Researcher: The target is a phage protein: MQTDMAKIRRESLRWLILLTLNNARPVGAYEGPVLSVAQSEYPDATPLEIRRELDYLADRDLVTLVKEPSGKWFADLTRYGTDVAEYTIDCEPGIARPKKYW

The starting antibody Fv, with each chain numbered sequentially, is: VH: QVQLVQSGAEVRKPGASVTVSCKTSGYSSALSVIVWVRQAPGQGLEWMGVISLFTGNTYFAQKFKGRVTLTRDTSTSTVFMELSSLRSDDTAIYYCARIKLPLEGQPGQERFEFWGQGTLVTVSS VL: DIVMTQSPLSLPVTPGEAASISCRSSQSLLDSDGDNDLDWYLQKPGQSPQLLIYLASNRATGVPHRFSGSGSGTEFTLKISRVEAEDVGVYYCMQHYHGITFGQGTKVEIK

Folding the sequences together gives this model.
Amino acid sequence: MQTDMAKIRRESLRWLILLTLNNARPVGAYEGPVLSVAQSEYPDATPLEIRRELDYLADRDLVTLVKEPSGKWFADLTRYGTDVAEYTIDCEPGIARPKKYW
Amino acid sequence: QVQLVQSGAEVRKPGASVTVSCKTSGYSSALSVIVWVRQAPGQGLEWMGVISLFTGNTYFAQKFKGRVTLTRDTSTSTVFMELSSLRSDDTAIYYCARIKLPLEGQPGQERFEFWGQGTLVTVSS
Amino acid sequence: DIVMTQSPLSLPVTPGEAASISCRSSQSLLDSDGDNDLDWYLQKPGQSPQLLIYLASNRATGVPHRFSGSGSGTEFTLKISRVEAEDVGVYYCMQHYHGITFGQGTKVEIK
């Protein structure tokens, strides 16, 4: 696979995570449901991939991320992440946010 | 190969409801929506509404608000359009189309879209 | 709602001649990415609509080079450099800037 395909995949997974967490508001979600959503688009998506993209989003203040002693990760949108997911603010590069078609 | 298969023709009386299904095979995608368009006999194309395959979020043309319901069944990759309180001027061919949404910041992005075969709905007394 | 106005509504053509269809929108279709949110469709007799041109000027996959689109903002044109018999049908412009609205259609037929 070429580098461009991997970039597309990472950027799409970032958006899928934001969408999933927006649907889970105001509660947030564990990584399991997030992985299930990602697998609807990328059937071979792995827990490691999701954790990498959760770290990416947390580093940019789009999500809060709790890495529990049990080994489970719990994520929720920040206010900034919510604004991105709901199109009230511009989305930074590196996230494949669709523009509205209607 | 993305392929949209719509349910068969329907006949209804005024005041009834009708549901047209649109099954998409191939891809499930957060970037895809299903757009519904109708065409009355001898008339042009008219947009009815859109549903996101991933979120189920809907947006409707003003003319059809309150009469159109769009739903999806993710397990079967099927979208349903229900039109209620039918009138004779609702007689039309109803089309679904799957459109991959363009991404922000990528001007001139290649378009992928696929159309169903159309479903004739006849409303008569 | 954005109103889309096509002209002409009927366009009889001789095979091999050029054809031109115009489409005007009631407001600018230029989006924040610099794309004009205007597409052109052909509906051949008895068929579903098929995409010809997207974002004002880009040919869809498989569309012959005799089809070209131009324009920006509120004024758009579809041109067919040499009309062939298979080009018969109704041509629609469609905006997707805010809501979705089709033009009235232009019926192209061989005279």
């Amino acid at each position: 696979m070429q580098t461009d395909m991997a970039k597309i995949r990472r950027e799409s997974l970032r958006w899928l995570i934001l969408l999933t967490l927006n649907n889970a508001r105001p509660v947030g979600a564990y990584e399991g449901p997030v992985l299930s959503v990602a697998q609807s688009e990328y059937p071979d998506a792995t827990p490691l991939e999701i954790r990498r993209e959760l770290d990416y989003l947390a580093d940019r203040d789009l999500v809060t991320l709790v890495k529990e002693p049990s080994g489970k990760w719990f994520a929720d949108l920040t206010r900034y992440g919510t604004d991105v997911a709901e199109y009230t603010i511009d989305c930074e590069p590196g996230i494949a946010r669709p523009k509205k078609y209607w | 190969q993305v392929q949209l298969v719509q349910s068969g023709a329907e006949v209804r009386k005024p005041g009834a409801s009708v549901t047209v299904s649109c099954k998409t095979s191939g891809y499930s995608s957060a970037l895809s929506v299903i757009v519904w368009v109708r065409q009355a006999p001898g008339q042009g194309l008219e947009w009815m509404g859109v549903i996101s395959l991933f979120t189920g979020n809907t947006y409707f043309a003003q003319k059809f608000k309150g009469r159109v319901t769009l739903t999806r069944d993710t397990s079967t990759s099927t979208v349903f359009m229900e039109l209620s309180s039918l009138r004779s001027d609702d007689t039309a061919i109803y089309y679904c189309a799957r459109i991959k949404l363009p991404l922000e910041g990528q001007p001139g992005q290649e378009r992928f879209e696929f159309w169903g075969q159309g479903t004739l709905v006849t409303v008569s007394s | 709602d954005i109103v889309m106005t096509q002209s002409p509504l009927s366009l009889p053509v001789t095979p091999g001649e050029a054809a031109s269809i115009s489409c005007r929108s009631s407001q600018s279709l230029l989006d924040s990415d610099g794309d004009n949110d205007l597409d052109w469709y052909l509906q051949k007799p008895g068929q579903s609509p098929q995409l010809l041109i997207y974002l004002a000027s880009n040919r869809a996959t498989g569309v012959p080079h005799r089809f070209s689109g131009s324009g920006s903002g509120t004024e758009f044109t579809l041109k067919i450099s040499r009309v062939e018999a298979e080009d018969v049908g109704v041509y629609y412009c469609m905006q997707h800037y805010h809501g979705i609205t089709f033009g009235q259609g232009t019926k192209v037929e061989i005279k």

Modeller: All the structures and outcomes we discuss are computed predictions, and none has been measured.

Researcher: Using H: for the heavy chain, L: for the light and no prefix for the target, what does L:D39E/L:Y97D do?

Modeller: Predicted affinity is about unchanged, so the start remains the baseline. The longer acid at L:39 still hydrogen-bonds to Y101, although H:R111 and L:M94 stop packing against that ring. L:97, in CDR-L3, only grazes W102 with either side chain.

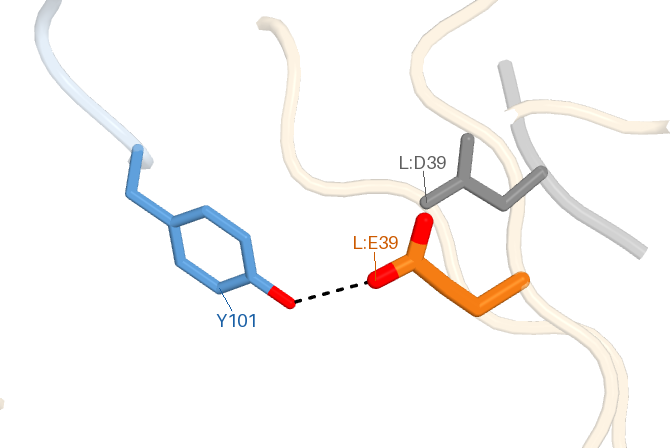
L:D39E beside Y101, with the old side chain in gray, the new in orange and target residues in blue. Throughout, dashed lines are the polar contacts of just the one model drawn; the text follows the consensus of the predictions, so the two can differ.

Researcher: What about H:S28G?

Modeller: It is predicted to be harmless, and the baseline stands. This CDR-H1 serine only brushes S40, and glycine brushes S40 and E41, so there seems little to lose. Elsewhere, H:K100 gains a salt bridge to E41 and H:R111 loses its packing on Y101.

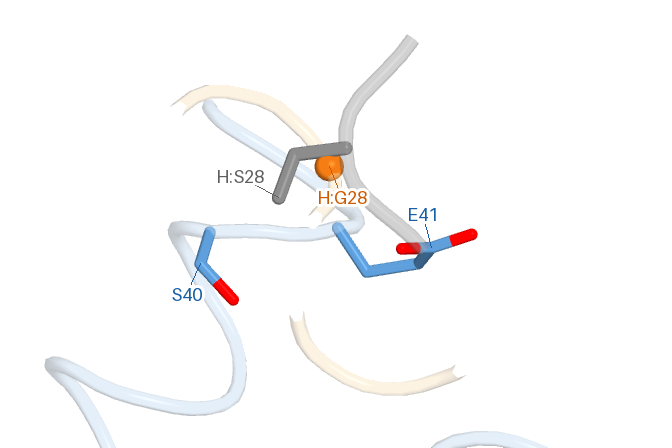
H:S28G with S40 and E41.

Researcher: And H:S28G/H:S29L?

Modeller: The pair scores level with the baseline and is not kept. Leucine cannot make the hydrogen bond that H:S29 gives E41, and H:L31 slips off P98. That exposed bond appears dispensable.

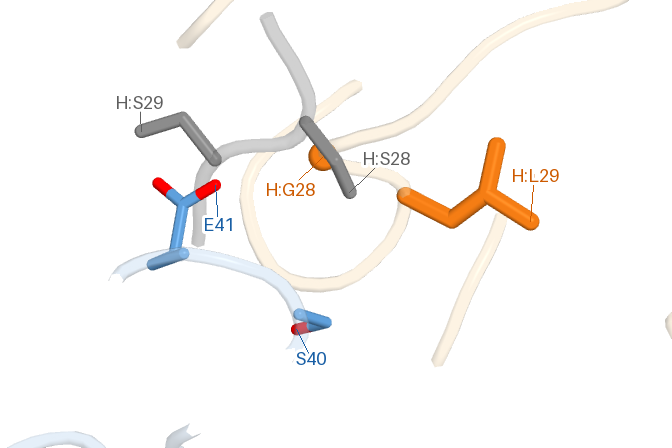
H:S28G/H:S29L near S40 and E41.

Researcher: How does H:F54S/H:L101I fare?

Modeller: Predicted affinity falls, so we drop it. H:F54, in CDR-H2, lies against L19 and V37 on the target's helices, whereas serine is too small and polar to cover them. Isoleucine at H:101, in CDR-H3, keeps the contacts with P98 and Y101 and adds K99, though H:V33 leaves W102. The missing ring is the likelier cause, but the mutations are not separated.

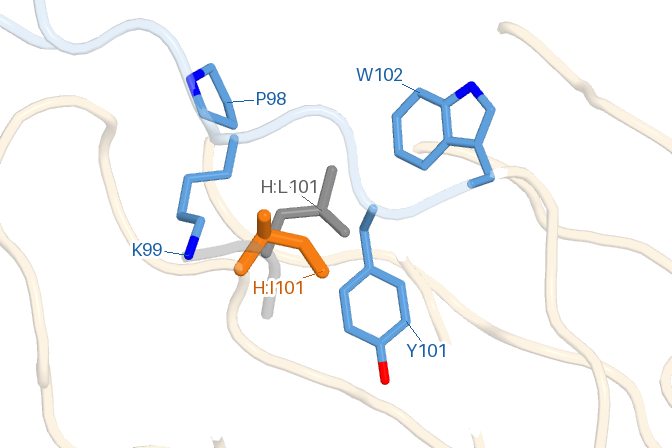
H:L101I among P98, K99, Y101 and W102.

Researcher: What happens with H:F54Y?

Modeller: Predicted affinity holds steady, and the baseline stays. Tyrosine still covers L19 and V37 and also reaches N23, while the H:K100 salt bridge to E41 appears. This suggests that the patch accepts either ring, with no evident benefit from the hydroxyl.

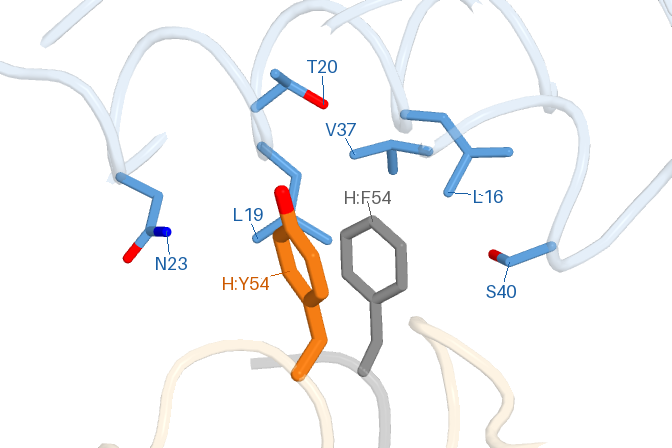
H:F54Y with L16, L19, T20, N23, V37 and S40.

Researcher: And H:L103E/L:D31T?

Modeller: That is a large predicted loss, and it is discarded. In the baseline, H:L103 of CDR-H3 rests on A96 and P98, and L:D31 of CDR-L1 forms a salt bridge with K99. The mutant has no reliable modelled pose, so its contacts are unknown. Placing a charge on a nonpolar patch and removing a partner of K99 could each contribute.

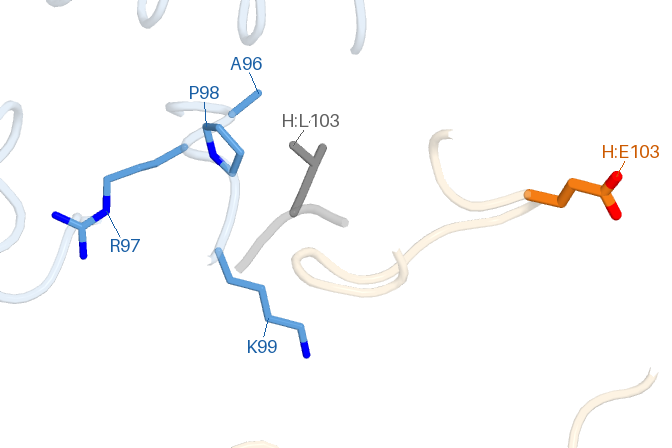
H:L103E laid onto the earlier design's pose, with A96, R97, P98 and K99.

Researcher: What does L:I100L do?

Modeller: It is predicted to be harmless, with no gain to carry forward. Isoleucine at this CDR-L3 position touches both Y101 and W102, while leucine touches only Y101. The contact with W102 seems to add little.

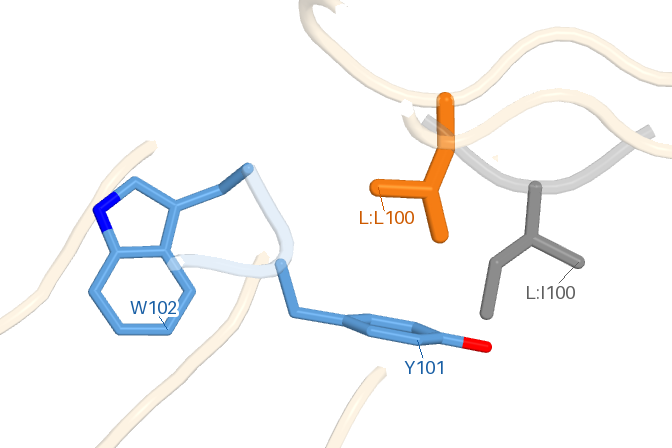
L:I100L beside Y101 and W102.

Researcher: How about H:Q106Y/L:S32H?

Modeller: Predicted affinity rises, and this becomes the baseline. Neither original residue has a lasting hold on the target. H:Y106, in CDR-H3, now packs against I8 and A96 and hydrogen-bonds to E11, a mixed surface that suits a ring with a polar tip. L:H32, in CDR-L1, settles against D90, while L:I100 loses W102. Both mutations extend the interface, so either may be responsible.

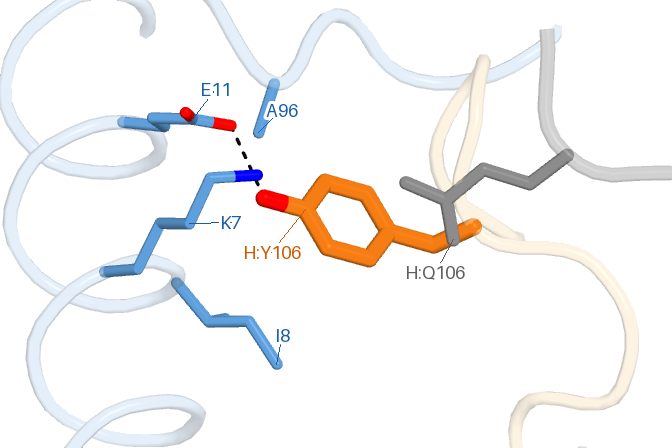
H:Q106Y with K7, I8, E11 and A96.

Researcher: What comes of H:L101W/L:H96V?

Modeller: Predicted affinity decreases sharply, and the baseline is retained. H:L101 touches P98, Y101 and W102, but tryptophan keeps only Y101. L:H96, in CDR-L3, packs on Y101, whereas valine merely grazes K100. Y101 gains H:V33 and H:V50 as neighbours but loses L:M94 and its hydrogen bonds to H:R111 and L:D39. Enlarging one wall of its pocket while shrinking another may seat it poorly.

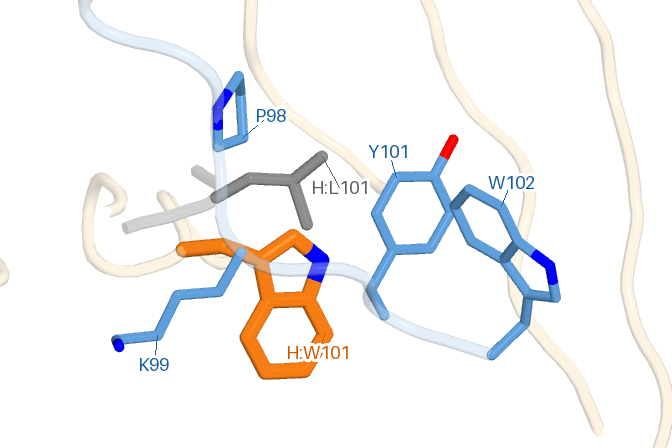
H:L101W among P98, K99, Y101 and W102.

Researcher: And L:H96Y alone?

Modeller: It scores about the same as the baseline and is not adopted. Tyrosine packs against Y101 as histidine does, so either ring seems to serve. The hydrogen bond from L:D39 to Y101 disappears without apparent cost.

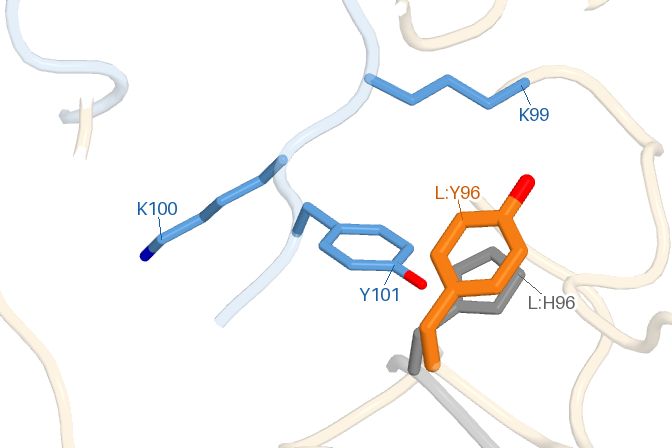
L:H96Y with K99, K100 and Y101.

Researcher: What about H:L103W/L:D35R?

Modeller: This mutant scores far below the baseline and is set aside. Tryptophan keeps leucine's contacts with A96 and P98, adds R97 and hydrogen-bonds to the A96 backbone. Arginine at L:35, in CDR-L1, gives up aspartate's salt bridge to K99 and finds no stable partner. L:D33 loses its bridge too, although L:D37 gains one. A positive charge among the acids holding K99 is the plausible culprit, but tryptophan's bulk cannot be cleared.

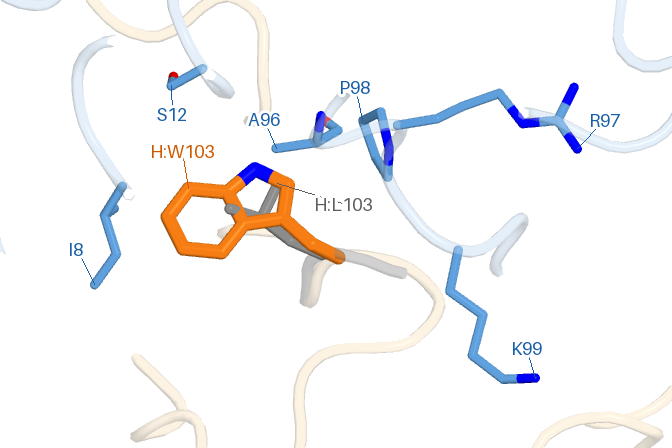
H:L103W with I8, S12, A96, R97, P98 and K99.

Researcher: How does H:Y27D/H:V33A do?

Modeller: It is predicted to be harmful, so neither CDR-H1 mutation is kept. H:Y27 packs on S40 and E41 and hydrogen-bonds to the backbone of Q39, S40 and E41. Aspartate does none of this, being shorter and perhaps repelled by E41. Alanine at H:33 also loses valine's contact with W102, so the cost may be shared.

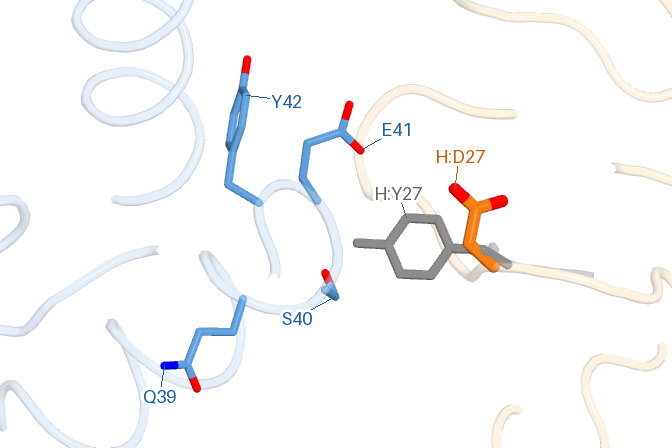
H:Y27D near Q39, S40, E41 and Y42.

Researcher: And H:L103F?

Modeller: Predicted affinity increases, making this the new baseline. Phenylalanine keeps A96 and P98 and extends to S12 on the neighbouring helix, although L:M94 comes away from Y101. As the only mutation, it earns the credit, probably because its flat ring covers more surface than leucine.

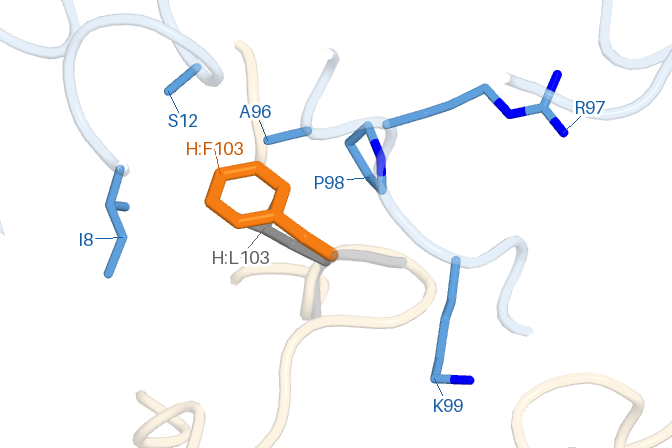
H:L103F with I8, S12, A96, R97, P98 and K99.

Researcher: What does H:F103L/H:Y106Q do?

Modeller: Predicted affinity falls, so both rings stay. Restoring the original residues removes the contact with S12, the packing of H:106 on E11 and A96, and its hydrogen bond to E11. Farther away, H:L31 leaves L16 and E41, and H:F54 leaves N23. This supports the two rings as a pair without isolating the tyrosine's share.

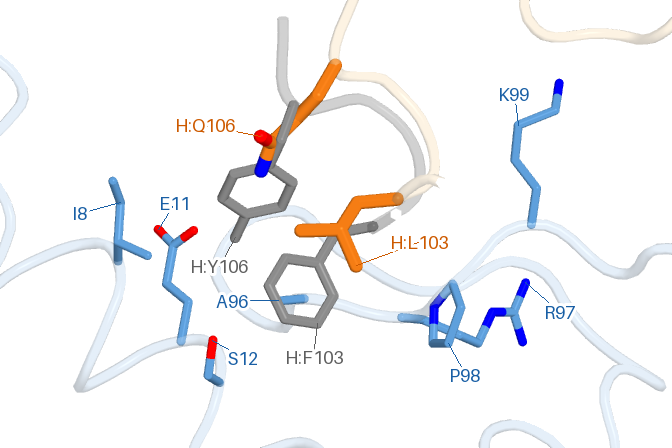
H:F103L/H:Y106Q with I8, E11, S12 and A96 through K99.

Researcher: And H:L101F/L:D35S?

Modeller: It is a predicted gain, and it becomes the baseline. Phenylalanine keeps only Y101 of leucine's three contacts, H:V33 and H:V50 switch from W102 to Y101, and H:R111 loses its hydrogen bond there. Serine trades the salt bridge to K99 for a hydrogen bond, and the H:A30 backbone bonds to S40. Much the same rearrangement around Y101 occurs in H:L101W/L:H96V, so it cannot alone explain the gain, and neither mutation can be credited separately.

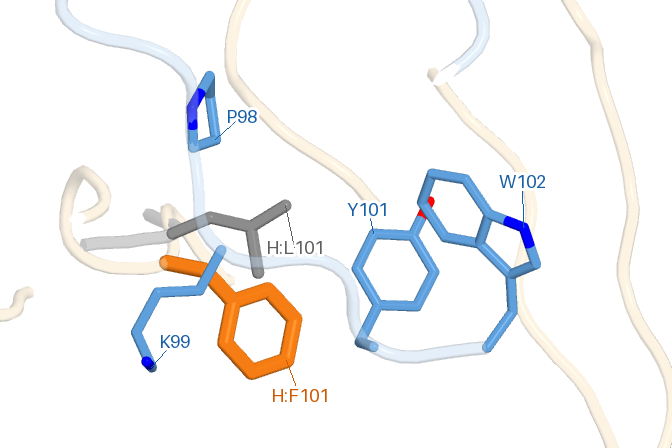
H:L101F among P98, K99, Y101 and W102.

Researcher: Which design is best overall?

Modeller: The one carrying H:L101F/H:L103F/H:Q106Y/L:S32H/L:D35S. Its predicted affinity is far above the start's, and its interface is modelled with confidence.

Its sequence is: VH: QVQLVQSGAEVRKPGASVTVSCKTSGYSSALSVIVWVRQAPGQGLEWMGVISLFTGNTYFAQKFKGRVTLTRDTSTSTVFMELSSLRSDDTAIYYCARIKFPFEGYPGQERFEFWGQGTLVTVSS VL: DIVMTQSPLSLPVTPGEAASISCRSSQSLLDHDGSNDLDWYLQKPGQSPQLLIYLASNRATGVPHRFSGSGSGTEFTLKISRVEAEDVGVYYCMQHYHGITFGQGTKVEIK

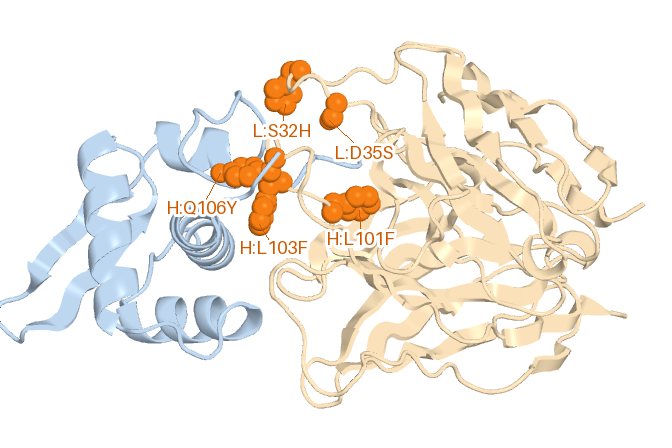
The final complex, with the target in pale blue, the binder in pale orange and side chains that differ from the start as orange spheres.

Researcher: So what does this target want from a binder?

Modeller: The predictions favor a firm hold on its C-terminal loop, from A96 to W102. CDR-H3 pairs backbone to backbone with that loop through H:P102 and H:E104, and the glutamate also forms a salt bridge with R97. K99 is best met by acids at L:31, L:33 and L:37, with serine acceptable at L:35. Y101 sits against nonpolar residues at H:33, H:50 and H:101, where the best design has phenylalanine.

Aromatic rings are favored where the binder reaches the helices: phenylalanine at H:103 spanning S12, A96 and P98, tyrosine at H:106 by I8 and E11, and either ring at H:54 over L19 and V37. Tyrosine at H:27 and a ring at L:96 also look worth keeping.

The warnings all come from paired mutations, so they are less certain. The predictions argue against a positive charge near K99, an acid at H:103 or H:27, tryptophan at H:101 or H:103, and smaller side chains at H:33, H:54 or L:96.